The target is a bacterial protein of the 4'-phosphopantetheinyl transferase superfamily. Its binding site consists of largely hydrophobic beta strands, neighboring loops and the C-terminal tail.

Target sequence: MLSACAPVGVRQWTFTIDAHGRPVLATRPPGALDLRFNLTHTDGLIACAVTIGREVGIDAECITRSLTHDVAERFFSSREVADLHALPVADQPVVFFDYWTLKESYIKARGLGLALPLGQFAFIRTPGRAPAIEFAPELHDDAASWQFAQFWTTAEHRMAVAVRRHGADLPITVTDVVPEAPE

The starting design is a 73-residue minibinder: GTQVLVIVFGNYDVYADPDDPFVIRLYDKENDRWLLLKLAIDPDTGDLVVRLFAYDEDTGSETEQFRTSVPQN

Predicted structure:
Amino acid sequence: MLSACAPVGVRQWTFTIDAHGRPVLATRPPGALDLRFNLTHTDGLIACAVTIGREVGIDAECITRSLTHDVAERFFSSREVADLHALPVADQPVVFFDYWTLKESYIKARGLGLALPLGQFAFIRTPGRAPAIEFAPELHDDAASWQFAQFWTTAEHRMAVAVRRHGADLPITVTDVVPEAPE
Amino acid sequence: GTQVLVIVFGNYDVYADPDDPFVIRLYDKENDRWLLLKLAIDPDTGDLVVRLFAYDEDTGSETEQFRTSVPQN
């Protein structure tokens, strides 16, 4: 009986609300295990990523969402804009969400979101391989320390996960939750 | 070893619980019910455990619906 009997190790973390009304972990109390939690909410789906001792971020988007024509030009790096526009025009709206979810997952994993300019890092997509990140010289981070993964959680939902690794890739387990229907 | 657990839920609304900071509330509009998401570390194994409960508003009882563990070691 984990949570009913033992306040130590079980009730060490609390949730608070971010600027968008979403639950986030509050500051970790001294001595608590380094739980990392990130939540994403989009039309038709919520998901979360959880790990111990690693920066982690998750972003999911419904690809049928209306966007303005110039969002990539305004917010992505010049490298990403060039790569996106080199694709067949018909593919560009869907591939935009590959970049968007990757970039958002990284920002959320860093926890600096408001101060981290989207144009100062770029994702490099290579078919058949995990996405890679590159940094502008102004952004002090280590590309080799990051692992990214992408998923189609439904036919309409694109999702990306960012996690800081210390060496080899970490196992990432994706689980769909199906609660019993009420009687 | 260290792992990452990704949990995908359905179309629920999500809230912090201001009266219980150890819980995330999910509202299932299709079934008109609340679900409670709880995170814990198993003190015996060290595993991260994610648990989901159905909350009965009439009785205040919680019924565990789902759990999953990610081994830490």

Nothing here is measured in a lab; every structure and outcome is a computed prediction.

Q: Binder Ile7, in the first strand, packs against target Cys48 and pairs with its backbone. Should I7P go into the affinity-maturation round?

A: Yes; it is predicted to boost binding greatly, and this mutant becomes the incumbent. The pose shifts: Pro7 lies against target Thr153, Val174 and Asp176, with a backbone hydrogen bond to Val177. Proline has no amide hydrogen to donate, so it may disfavor the old strand pairing and encourage a better-fitting register.

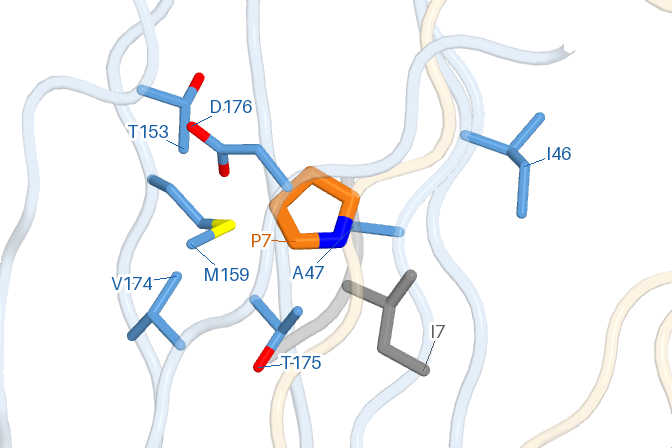
I7P near target Thr153, Val174 and Asp176, with the old binder laid onto the new pose (old side chain gray, new orange, target residues blue). The close-ups each come from a single predicted structure, whose polar contacts are dashed; a bond that most other predictions lack is treated as absent in the text.

Q: Binder Phe9 now touches target Leu45, Thr153, Thr154, Asp176 and Val178, while binder Tyr12 meets His41 and Ile46. Does F9Y/Y12F leave binding intact?

A: Yes, and predicted binding improves, so both mutations carry forward. Tyr9 adds hydrogen bonds to target Asp176 and the Thr153 backbone, while Phe12 keeps its predecessor's contacts. One ring gains a hydroxyl and the other loses one, and this mutant alone cannot say which matters.

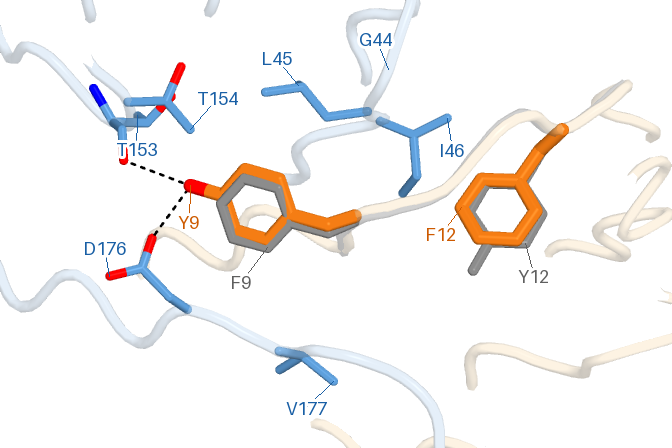
F9Y/Y12F with target Leu45, Ile46, Thr153 and Asp176.

Q: Binder Val4 pairs with the backbone of target Val50, and binder Asp20 grazes Met1 and Leu2. Does V4H/D20L bind more tightly than the incumbent?

A: No, far less tightly, by prediction. His4 keeps the pairing and reaches target Thr173 and Thr175, hydrogen-bonding to the latter; Leu20 finds no lasting partner. A bulky ring may disturb the paired strands, or leucine may suit the loop poorly.

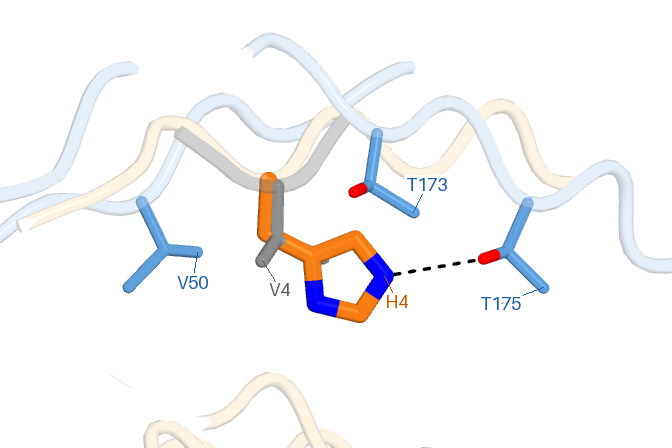
V4H with target Val50, Thr173 and Thr175.

Q: Binder Gly10, just past the first strand, makes backbone hydrogen bonds with target Gly44 and Leu45. What does G10R do to binding?

A: It severely impairs modelled binding. Arg10 forms a salt bridge with target Asp176 and a hydrogen bond to the Thr153 backbone, but glycine's bonds vanish and the pose shifts. This loop probably depends on glycine's small size or backbone freedom.

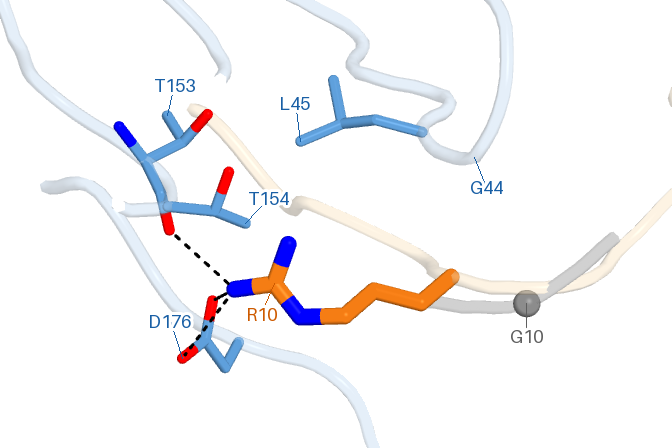
G10R with target Gly44, Leu45, Thr153 and Asp176.

Q: Binder Leu5 sits among target Ala49, Phe151, Met159, Val161, Ile172 and Val174, and binder Lys38, in the fourth strand, touches Met1. What's the likely effect of L5K/K38N?

A: A large predicted loss in binding. Lys5 retains its backbone pairing but loses target Phe151, Met159 and Ile172, while Asn38 meets Cys5 and hydrogen-bonds to Gln12. Burying a charge in a hydrophobic pocket is a plausible cost, though K38N may contribute.

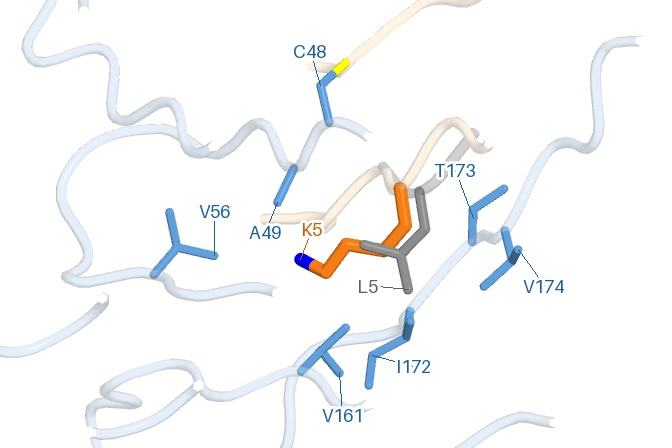
L5K with target Ala49, Val161, Ile172 and Val174.

Q: Binder Tyr9 hydrogen-bonds to target Asp176 and the Thr153 backbone. Does Y9F weaken or strengthen binding?

A: Neither; computed binding is steady, and the incumbent keeps Tyr9. Phe9 gives up those bonds but still rests against target Leu45, Thr154 and Asp176. The hydroxyl thus looks dispensable, which points to Y12F as the source of the earlier gain, although the contacts at position 12 do not explain it.

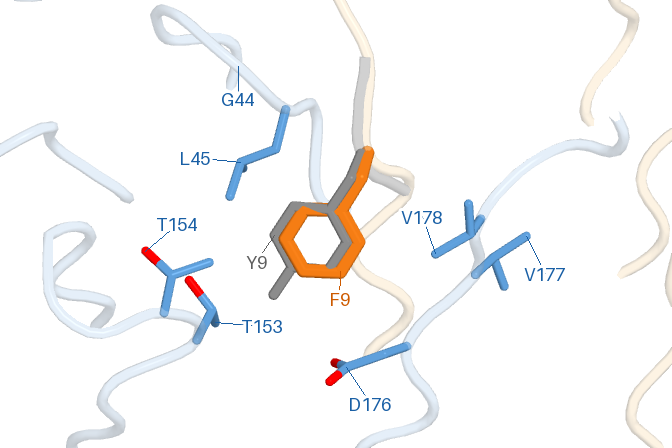
Y9F with target Leu45, Thr153, Thr154 and Asp176.

Q: Binder Gln3 hydrogen-bonds to target Thr51 and touches Val163, Leu170 and Ile172; binder Pro43, in a loop, touches Ala4. Should Q3L/P43E go into the affinity-maturation round?

A: Optional; predicted binding seems unaffected, and the incumbent stays. Leu3 keeps the backbone pairing and nestles against target Val161, Val163 and Ile172, while Glu43 makes no stable contact. Hydrophobic packing may offset the lost hydrogen bond.

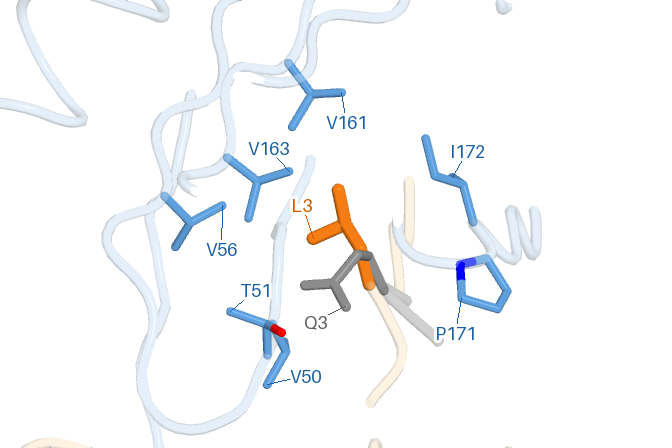
Q3L with target Thr51, Val161, Val163 and Ile172.

Q: Binder Val4 holds target Val50 through its backbone. Does V4Y leave binding intact?

A: No, it impairs predicted binding. Tyr4 keeps that pairing, touches target Thr173 and hydrogen-bonds to Thr175, much as histidine does. Both rings add contacts without a benefit, suggesting that compact, strand-favoring valine fits better here.

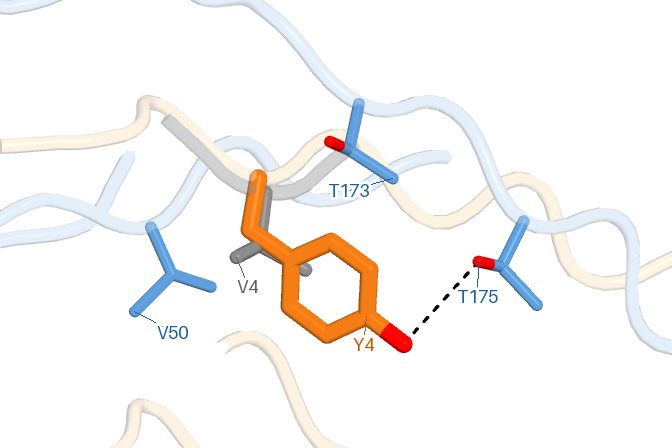
V4Y with target Val50, Thr173 and Thr175.

Q: Binder Gln65, in the sixth strand, hydrogen-bonds to the backbone of Glu180 in the target's tail. Does Q65F bind more tightly than the incumbent?

A: No, it is expected to bind about as tightly, and it is not kept. Phe65 leans on target Pro179 instead, apparently trading a polar contact for a nonpolar one of similar worth.

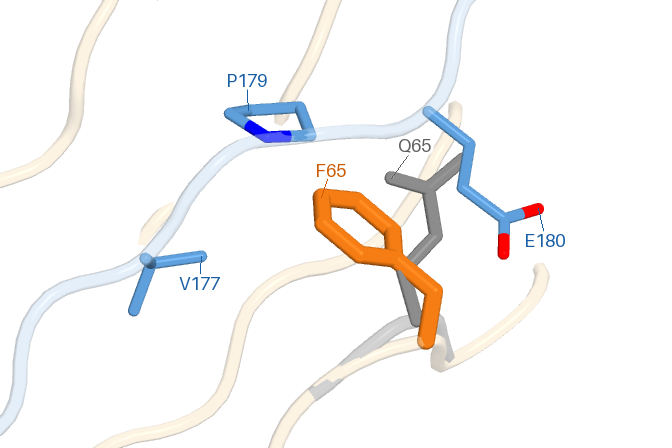
Q65F with target Val177, Pro179 and Glu180.

Q: Binder Arg33, in the fourth strand, also bonds to the target's Glu180 backbone and lies against Pro182. What does R33L do to binding?

A: It leaves modelled binding essentially unchanged, so Arg33 stays. Leu33 only brushes those residues, which suggests that this hold on the end of the tail contributes little.

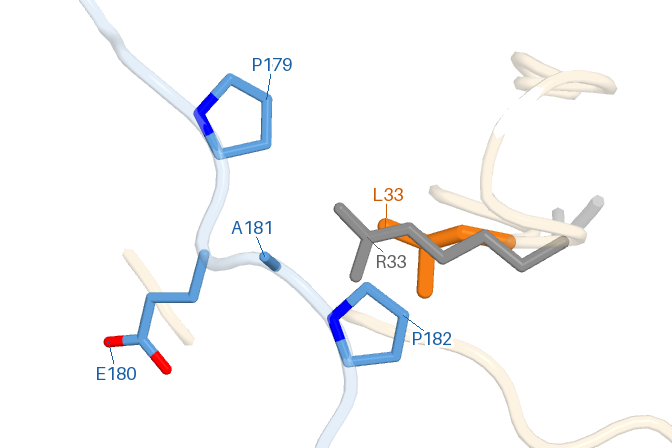
R33L with target Glu180, Ala181 and Pro182.

Q: Binder Phe12, in the second strand, covers target Ile46 and bonds through its backbone to His41; binder Leu37 skims Ile46 and Cys48. What's the likely effect of F12Q/L37I?

A: A steep loss in predicted binding. Neither new residue stays in contact with the target. Removing the aromatic cover from hydrophobic Ile46 is a reasonable explanation, but the effect of L37I cannot be separated out.

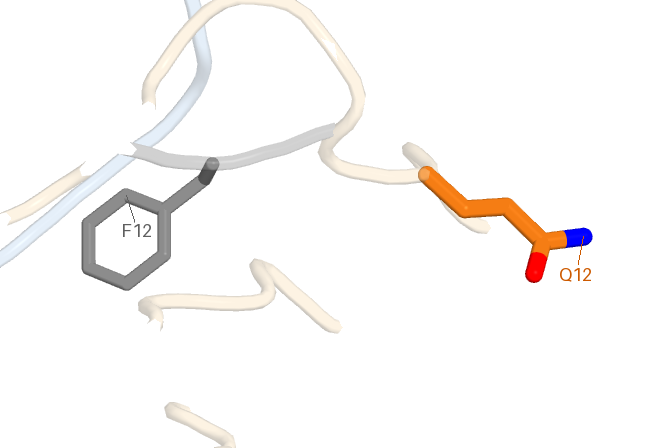
F12Q, with the old binder laid onto the new pose and no target residue near enough to draw.

Q: Binder Asp20 lightly contacts target Met1 and Leu2, and binder Leu48, in the fifth strand, lies against Val50, Thr51 and Ile52. Does D20A/L48F weaken or strengthen binding?

A: It weakens computed binding sharply. Ala20 has no consistent partner, and Phe48 touches target Leu35 and Val50 while losing Thr51 and Ile52. The ring may fit this patch poorly. However, both mutants lacking Asp20 fare badly, so the aspartate may matter in a way its contacts do not reveal.

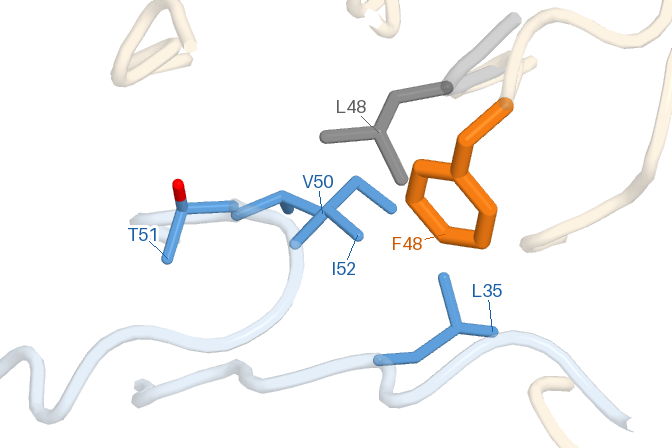
L48F with target Leu35, Val50, Thr51 and Ile52.

Q: Binder Leu5 occupies the pocket around target Ala49, Phe151 and Val161, while the binder's Val50 just reaches the target's Val50. Should L5F/V50M go into the affinity-maturation round?

A: No; it is predicted to undermine binding. Phe5 keeps all of leucine's partners, and Met50 settles against target Val50. These contacts do not explain the loss, though either larger side chain could crowd the interface.

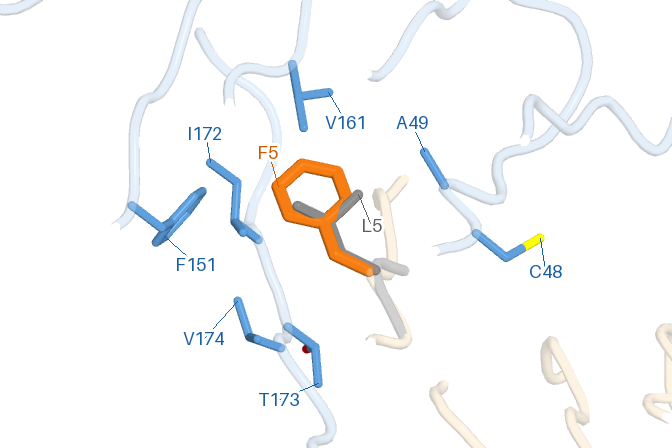
L5F with target Ala49, Phe151, Val161 and Val174.

Q: Binder Val14, in the second strand, touches target His41, and binder Lys38 touches Met1. Does V14Q/K38W leave binding intact?

A: No, predicted binding is badly impaired. The mutant cannot be placed reliably on the target, so there are no new contacts to interpret and neither mutation can be singled out.

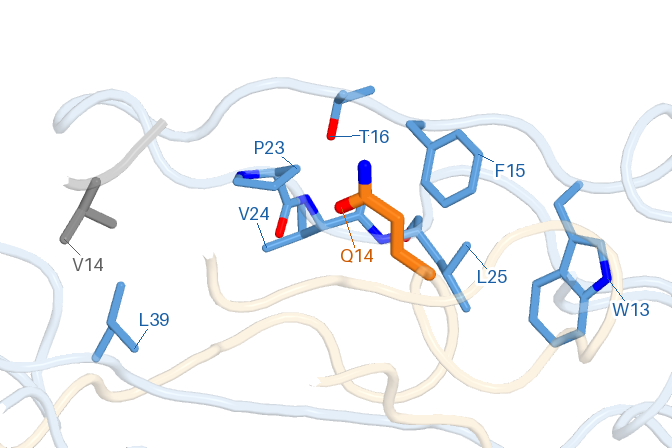
V14Q, with the mutant laid onto the earlier design's pose, near target Phe15, Pro23 and Leu39.

Q: Besides filling its pocket, binder Leu5 pairs with the backbone of target Thr173 and Thr175; binder Phe66, in the sixth strand, rests on Thr175 and Val177. Does L5N/F66W bind more tightly than the incumbent?

A: No, about as tightly in the prediction, and the incumbent stands. Asn5 keeps the pairing, touches target Ala49, Ile58 and Val174, and adds a hydrogen bond to the Thr173 backbone. Trp66 keeps phenylalanine's partners. The pocket may accept a small, neutral polar group that finds a hydrogen bond, or tryptophan may mask a cost.

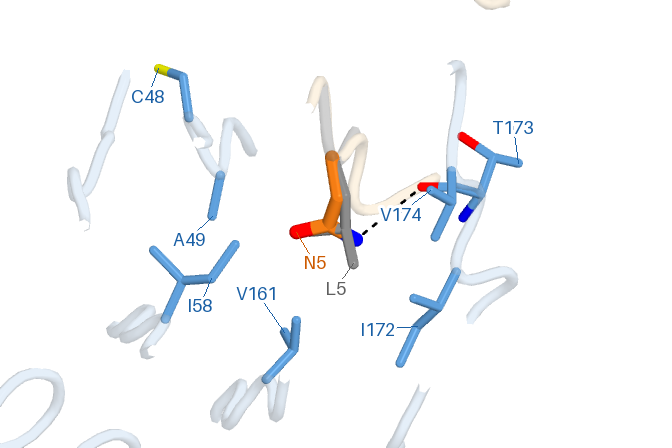
L5N with target Ala49, Ile58, Thr173 and Val174.

The best design overall is I7P/F9Y/Y12F, with a confidently modelled interface and far better predicted binding than the start.

Its sequence is: GTQVLVPVYGNFDVYADPDDPFVIRLYDKENDRWLLLKLAIDPDTGDLVVRLFAYDEDTGSETEQFRTSVPQN

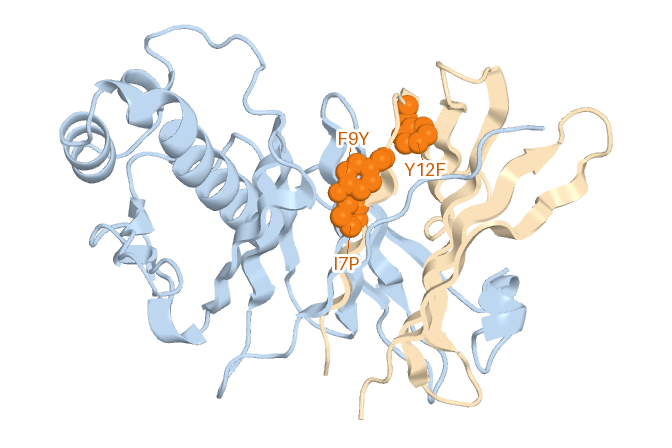
The final complex, with the target pale blue, the binder pale orange and the side chains changed by I7P/F9Y/Y12F as orange spheres.

The predictions favor a binder whose first strand pairs with target strands on both sides: positions 4, 6 and 8 with target Val50, Cys48 and Ile46, and positions 3, 5, 7 and 9 with the stretch from Pro171 to Val177. They prefer proline at binder position 7, glycine at 10 and compact valine at 4. Either phenylalanine or tyrosine serves at 9, while phenylalanine appears preferable at 12, over target Ile46. Leucine suits the pocket at 5, with asparagine tolerated alongside F66W. Positions 3, 33, 43 and 65 look more forgiving.

The same predictions argue against a ring at 4 and arginine at 10, despite the extra polar contacts each brings. More tentatively, because the evidence comes from paired mutations, they discourage charge or bulk at 5, glutamine at 12 or 14, larger side chains at 48 or 50, and replacing binder Asp20 or Lys38.